# Interface substitutions in a minibinder designed against YoeB

Target, the bacterial endoribonuclease YoeB: MYSIFYDKKALKDIPKLKASKLDSKTKALIDILRENPYQSPPPYEKLQGDLQGAYSRRINIQHRLVYEVIEDIQTVKIISMWSHYEF

Starting minibinder, 73 residues: MEEYRRIYSKGTKEQSIKLFEKDMIKLNVSEKEIKTLIMILEFIAPQDFTQAILYLFEMVFEEIERRKANGLQ

Folding the sequences together gives this model.
Amino acid sequence: MYSIFYDKKALKDIPKLKASKLDSKTKALIDILRENPYQSPPPYEKLQGDLQGAYSRRINIQHRLVYEVIEDIQTVKIISMWSHYEF
Amino acid sequence: MEEYRRIYSKGTKEQSIKLFEKDMIKLNVSEKEIKTLIMILEFIAPQDFTQAILYLFEMVFEEIERRKANGLQ
Repeated sequence: MYSIFYDKKALKDIPKLKASKLDSKTKALIDILRENPYQSPPPYEKLQGDLQGAYSRRINIQHRLVYEVIEDIQTVKIISMWSHYEF
Repeated sequence: MEEYRRIYSKGTKEQSIKLFEKDMIKLNVSEKEIKTLIMILEFIAPQDFTQAILYLFEMVFEEIERRKANGLQ
């Protein structure tokens, strides 16, 4: 079981998730990360470039949950819950 | 922070939320910001409500210090 740590910037995404009614779906994804951050399905991607080492799971067609897995302390760090990817 | 940990380790979730509101009012956090902080608290605190409250206290104290450093109001 993994601990969840929210980056300070990610906390600012929470009001947007609630206003868009995505908070429950996002919590469900985070609950999956708490149990097993590598669980598939639902699918995840390993990110490249500036976010190398981070992971992404789709919240909806427009928004992604972006996180890192810190195995040394069994912790998932939530980086963003409002990230956009181009279509 | 040990004092807040002792205080918030007691009581129910509802009692802790009410106490958190009172503490935020004492720190001159606006009513709108308090509602946002409670929304954040309810989102991030599935297992350990006390830890979530302490994290938000740290954020609030950091913001208060940032405002003092940037200007006197």

The site on YoeB combined a strand (Ile4, Phe5 and Tyr6), a nonpolar helical surface (Leu11, Ile14, Pro15 and Ile30) and the loop residue Met81. Its polar residues included Lys8, Lys12, Lys18, Asp23, Thr26, Lys27 and Arg34. The binder faced it with helices 3 and 4 and the loop between them.

Binding was never measured; all structures and effects described here are computed predictions. Each mutant was compared with its parent, the best design up to that point.

## I44K

I44K amounted to a severe downgrade in predicted binding. In the parent, the binder's loop residue Ile44 lay against target Tyr6 and Leu11, whereas the mutant could not be placed reliably on the target. A charged side chain was probably too costly to bury on this nonpolar patch.

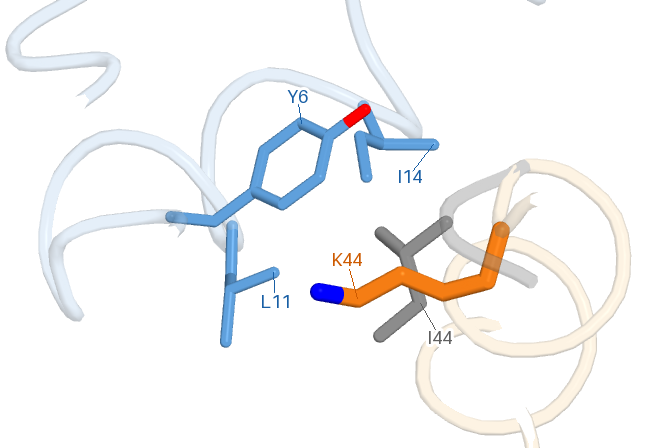
I44K beside target Tyr6, Leu11 and Ile14, with the old side chain in gray, the new one in orange and target residues in blue. Here and below, any dashes link polar atoms that lie close in one sampled model; the text goes by what most predictions agree on, which may be fewer bonds.

## F43V/E62R

Under F43V/E62R, the modelled interaction was strongly disfavoured. Binder Phe43 had occupied a pocket formed by target Tyr6, Ile14, Leu17, Asp23, Thr26, Lys27, Ile30 and Met81, and binder Glu62 had made a salt bridge with target Lys8. The mutant gave no dependable binding geometry. Valine may have underfilled the pocket and arginine may have repelled the lysine, but the two effects could not be separated.

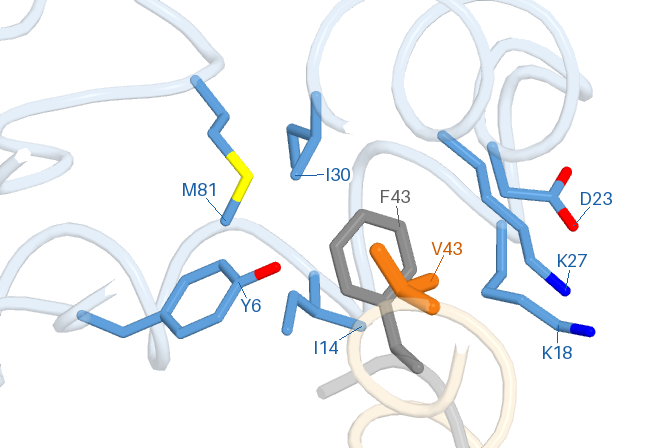
F43V among target Tyr6, Ile14, Lys27, Ile30 and Met81.

## F43Y

What F43Y did was reduce predicted binding. Tyrosine added only a hydroxyl to the ring occupying the target pocket, yet the binder's position became uncertain. The largely nonpolar lining may have accommodated a polar tip poorly. The starting design remained the parent.

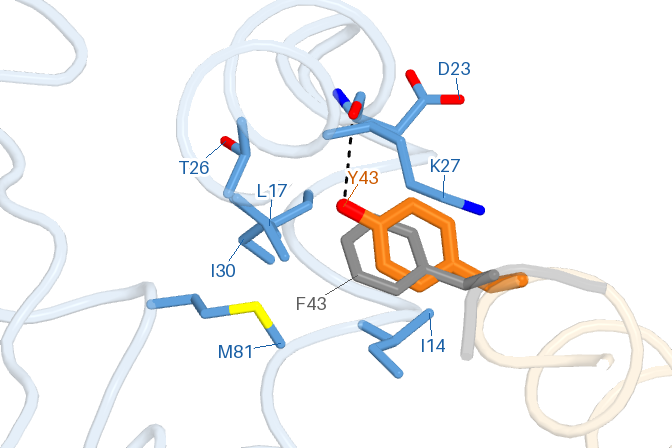
F43Y with target Ile14, Leu17, Asp23, Thr26, Lys27, Ile30 and Met81.

## Y55T

The Y55T form of the binder was predicted to grip the target far more tightly. Tyr55, in helix 4, had contacted target Phe5 and Leu11 and hydrogen-bonded to the backbone of target Tyr6. Threonine instead rested against target Lys8 and Leu11. Elsewhere, binder Ile40 reached target Pro15 and binder Asp48 reached target Ile4 and Tyr6, while binder Phe43 lost target Leu17.

The smaller side chain probably let both helices settle into a better fit, outweighing the lost hydrogen bond. This mutant became the parent.

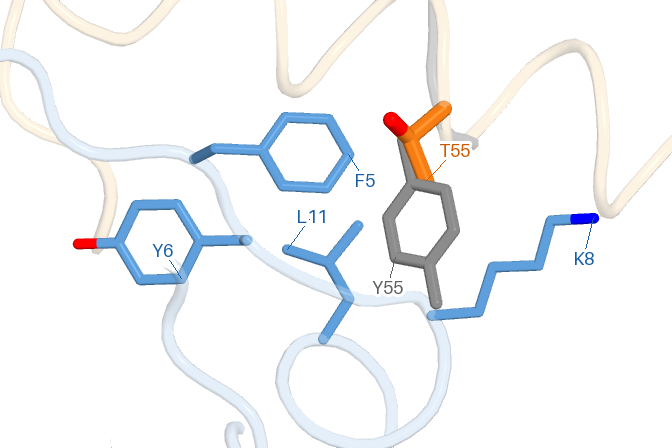
Y55T with target Phe5, Tyr6, Lys8 and Leu11, the old binder superimposed on the new pose.

## D48E

Against the parent, D48E was predicted to leave binding essentially unchanged. Like Asp48 in helix 4, glutamate touched target Ile4 and Tyr6 and formed a salt bridge with target Arg34, although binder Gln51 lost its hydrogen bond to the target Tyr6 backbone. The extra length seemed tolerable with the charge preserved. The substitution was not kept.

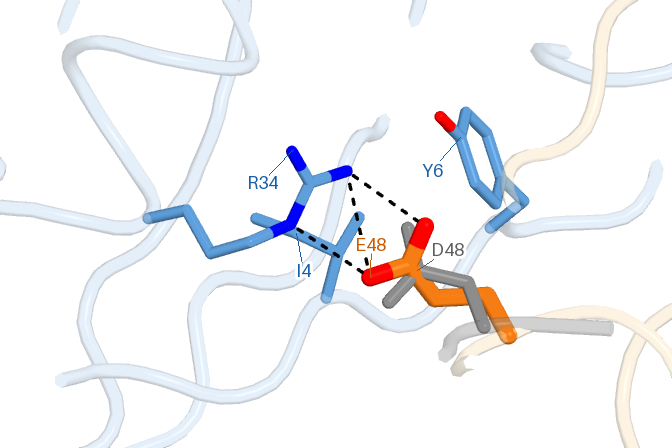
D48E near target Ile4, Tyr6 and Arg34.

## I40A/A52M

I40A/A52M represented a large downgrade in computed binding. Ile40, in helix 3, had covered target Leu11, Ile14 and Pro15, but alanine only grazed Ile14. Binder Ala52 had scarcely reached target Leu11, whereas methionine lay against both Tyr6 and Leu11. Binder Phe43 lost target Thr26, and binder Asp48 and Gln51 lost their interactions with target Tyr6. A cavity at position 40, crowding at position 52, or both could have been responsible.

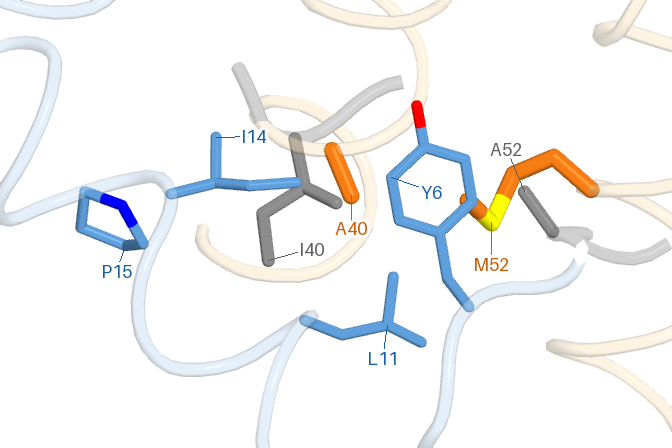
I40A/A52M with target Tyr6, Leu11, Ile14 and Pro15.

## D48H

With D48H, association was predicted to be heavily disfavoured. Histidine touched target Ser3 and Ile4 but gave up the Tyr6 contact and the Arg34 salt bridge. Binder Phe43, Gln51 and Leu56 also lost interactions with target Thr26, Tyr6 and Leu11, respectively. Since glutamate had been tolerated, the missing negative charge was a likely cause, perhaps compounded by the bulk of the ring.

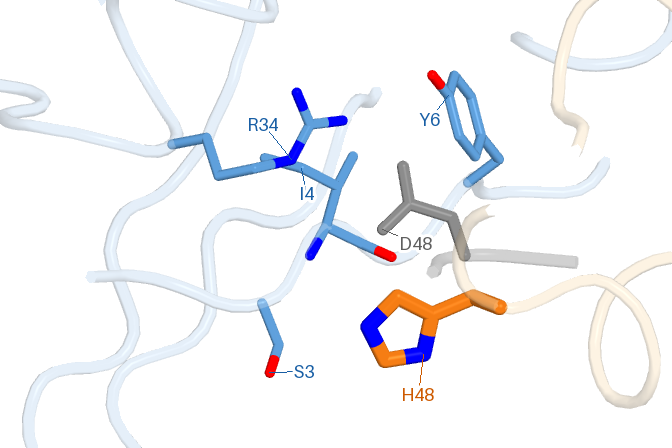
D48H beside target Ser3, Ile4, Tyr6 and Arg34.

## T55M/M59N

The effect of T55M/M59N was to lower predicted affinity. Binder Met55 kept threonine's contacts with target Lys8 and Leu11 and added Phe5. One turn along helix 4, Met59 had spanned target Lys8, Leu11 and Lys12, but asparagine reached only Lys8. The salt bridge from binder Glu58 to that lysine also disappeared. Either renewed bulk at position 55 or a shorter, polar residue at 59 may have loosened the fit.

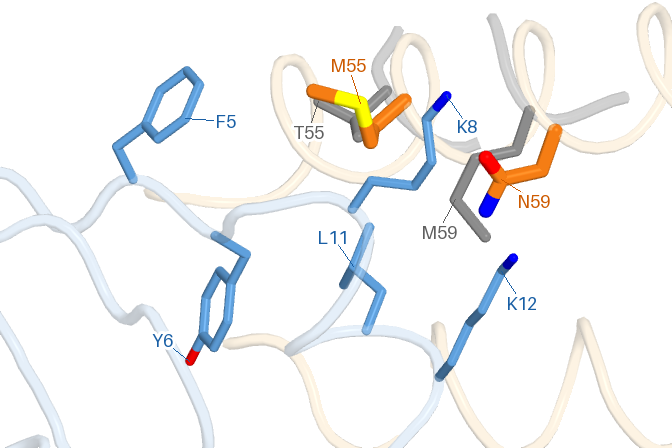
T55M/M59N with target Phe5, Tyr6, Lys8, Leu11 and Lys12.

## F43L

The F43L mutant was expected to hold the target much less tightly. Phenylalanine had contacted target Tyr6, Ile14, Asp23, Thr26, Lys27, Ile30 and Met81, of which leucine retained only Ile14. Hydrophobicity alone thus appeared insufficient, and filling the pocket probably required the reach and flat shape of the ring.

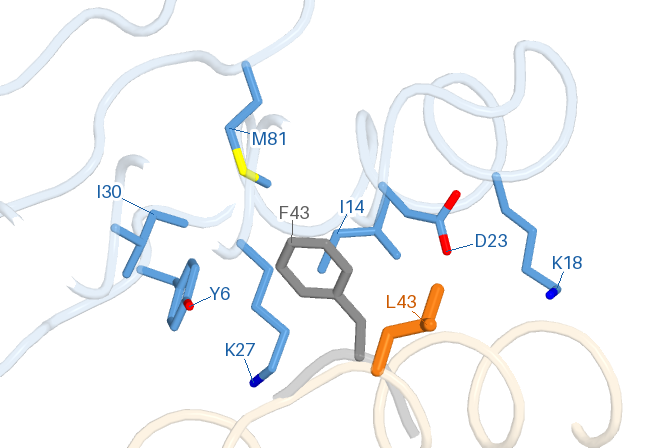
F43L among target Tyr6, Ile14, Asp23, Lys27, Ile30 and Met81.

## F49M

Relative to the parent, F49M was predicted to make a better binder. Neither side chain at this helix 4 position made lasting contact with the target, and the only change at the interface was that binder Met59 lost target Leu11. The contacts did not explain the gain. F49M was carried forward with Y55T.

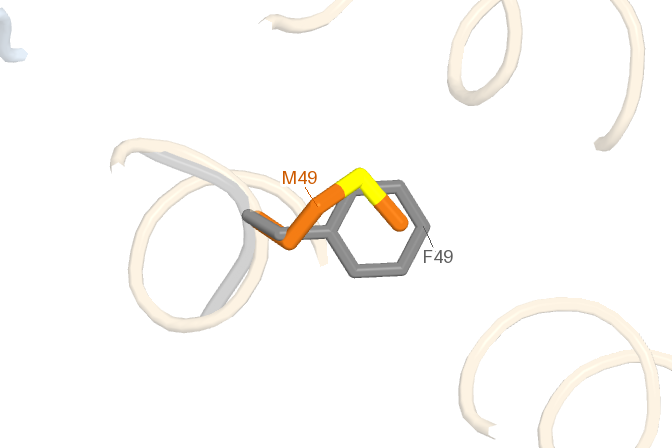
F49M, with no target residue close enough to be drawn.

## L19Q/A45S

L19Q/A45S was a roughly neutral pair for predicted binding. Binder position 19, in helix 2, had no persistent target contact as leucine or glutamine, and loop position 45 only brushed target Arg34 as alanine or serine. Both probably lay too far from the core of the interface to matter much, and neither was kept.

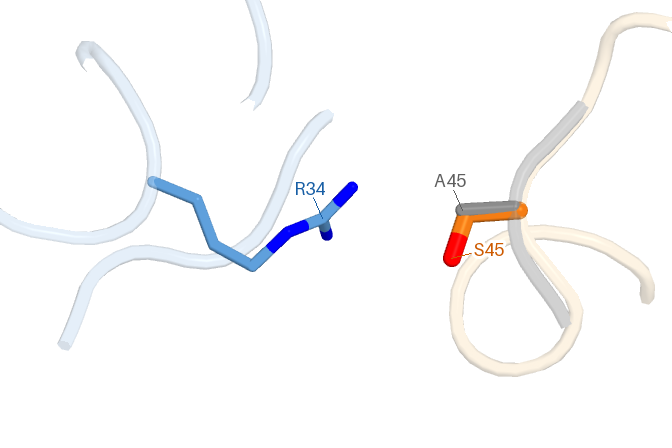
A45S beside target Arg34.

## E42F/Q47R

Under E42F/Q47R, the computed interaction was sharply disfavoured. Glu42, in helix 3, had lightly touched target Lys18 and Lys27, and phenylalanine skimmed only Lys27. Gln47, in helix 4, had rested on target Arg34, whereas arginine made marginal contact with target Met1 and Arg34. Binder Thr55 also lost target Lys8. Repulsion between the arginines was plausible, as was a penalty for removing an acid near the target lysines, but neither substitution was tested alone.

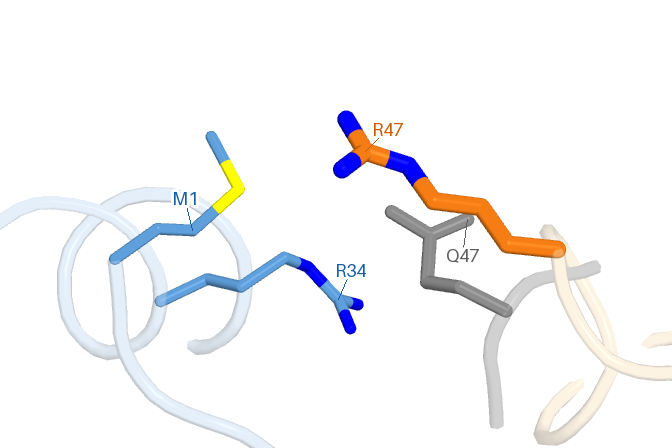
Q47R with target Met1 and Arg34.

## F43Y revisited

Applied to the Y55T/F49M parent, F43Y again reduced predicted binding. Tyrosine kept contact with target Ile14, Asp23 and Lys27 and hydrogen-bonded to the backbone of the latter two, while its own backbone bonded to Lys27. However, it lost target Tyr6, Thr26, Ile30 and Met81. The new hydrogen bonds apparently did not repay the lost packing.

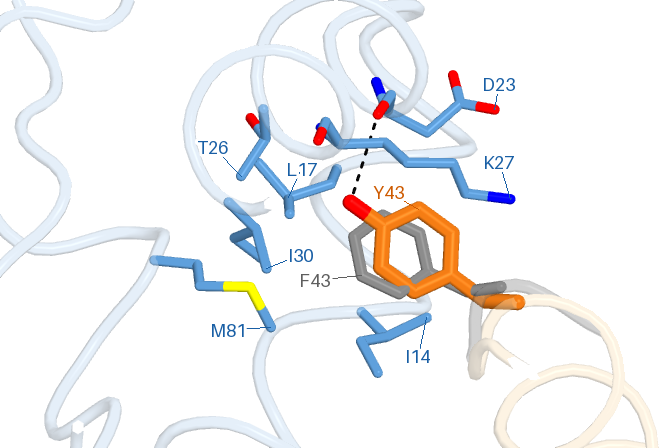
F43Y among target Ile14, Asp23, Thr26, Lys27, Ile30 and Met81.

## I44V

The I44V form was modelled as gripping the target about as tightly as the parent. Valine preserved isoleucine's contact with target Tyr6, although binder Asp48 lost its own. Together with I44K, this suggested that nonpolar character mattered more here than exact size. Ile44 was retained.

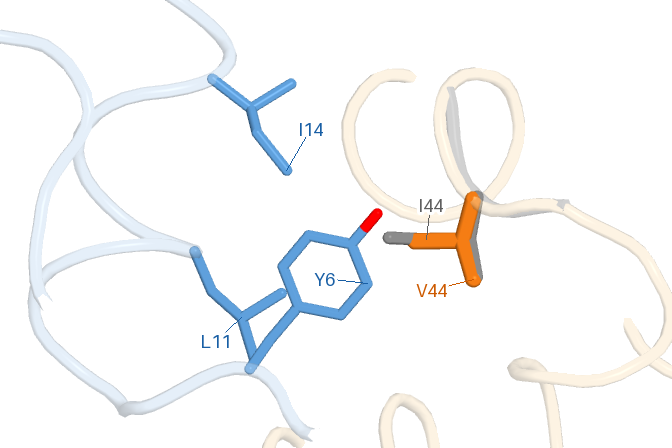
I44V near target Tyr6, Leu11 and Ile14.

## G11L/Q51H

Compared with the parent, G11L/Q51H was predicted to yield a stronger binder. The binder's loop position 11 had no stable target contact before or after. In helix 4, His51 lay against target Phe5 as glutamine had, but lacked the hydrogen bond to the target Tyr6 backbone. Binder Asp48 also lost contact with that tyrosine.

Histidine may have suited the neighbouring aromatic ring, or leucine may have restrained the loop, but the contacts did not settle the question. Both substitutions were carried forward.

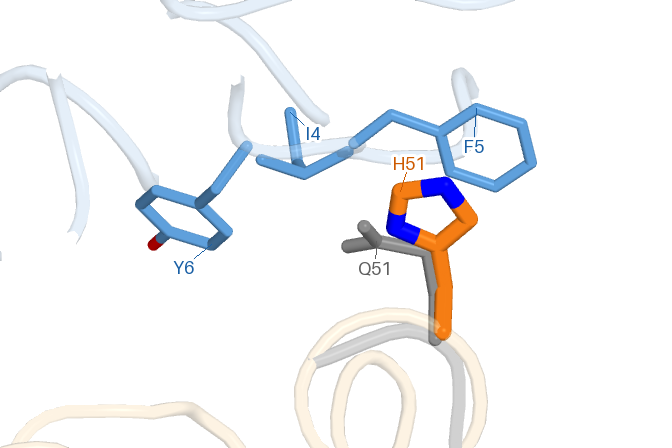
Q51H beside target Ile4, Phe5 and Tyr6.

## E42I/D48L

E42I/D48L came out as a major downgrade in predicted binding. Binder position 42 still only grazed target Lys27, while binder Leu48 kept target Ile4 but lost the Arg34 salt bridge. Binder Thr36 gained target Pro15, and binder Leu56 lost target Leu11. As with D48H, the broken ion pair was a likely cause, though a contribution from E42I could not be excluded.

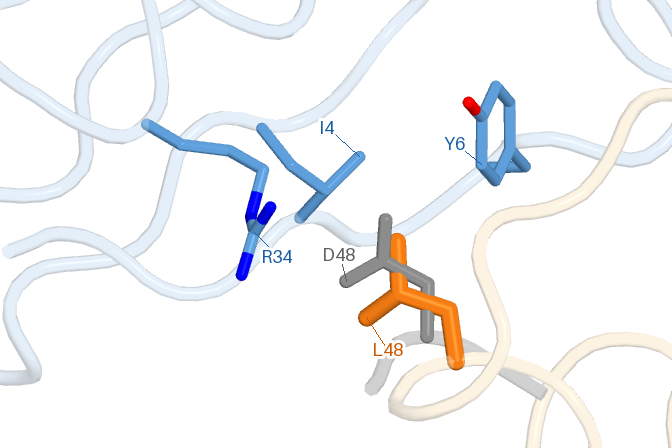
D48L with target Ile4, Tyr6 and Arg34.

## Final design and target preferences

The best design carried G11L/F49M/Q51H/Y55T. It was predicted to bind far better than the starting design, and its interface was modelled with confidence.

Final sequence: MEEYRRIYSKLTKEQSIKLFEKDMIKLNVSEKEIKTLIMILEFIAPQDMTHAILTLFEMVFEEIERRKANGLQ

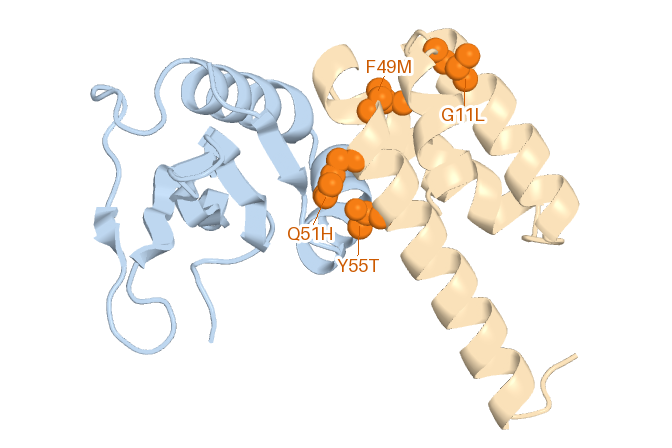
The final complex, with the target in pale blue, the binder in pale orange and side chains that differ from the start as orange spheres.

The predictions favoured a nonpolar core built around binder Phe43 in the pocket lined by target Tyr6, Ile14, Ile30 and Met81. Binder Met39 lay on target Pro15 and Lys18, binder Ile40 covered target Leu11, Ile14 and Pro15, and either isoleucine or valine at position 44 suited target Tyr6.

Along helix 4, they favoured an acid at position 48 opposite target Arg34 and the compact threonine at 55. Binder Gln47 rested on target Arg34 and binder His51 on target Phe5, while binder Glu58, Met59 and Glu62 surrounded target Lys8. Met49 helped without steady target contact, and His51 was supported only in combination with binder Leu11.

The predictions argued against lysine at position 44, leucine or tyrosine at 43, loss of the acid at 48 and tyrosine at 55. Paired substitutions gave less certain warnings against shrinking positions 40 and 59 or placing arginine opposite target Lys8 or Arg34. Overall, close nonpolar fit and complementary charge appeared to count for more than added hydrogen bonds.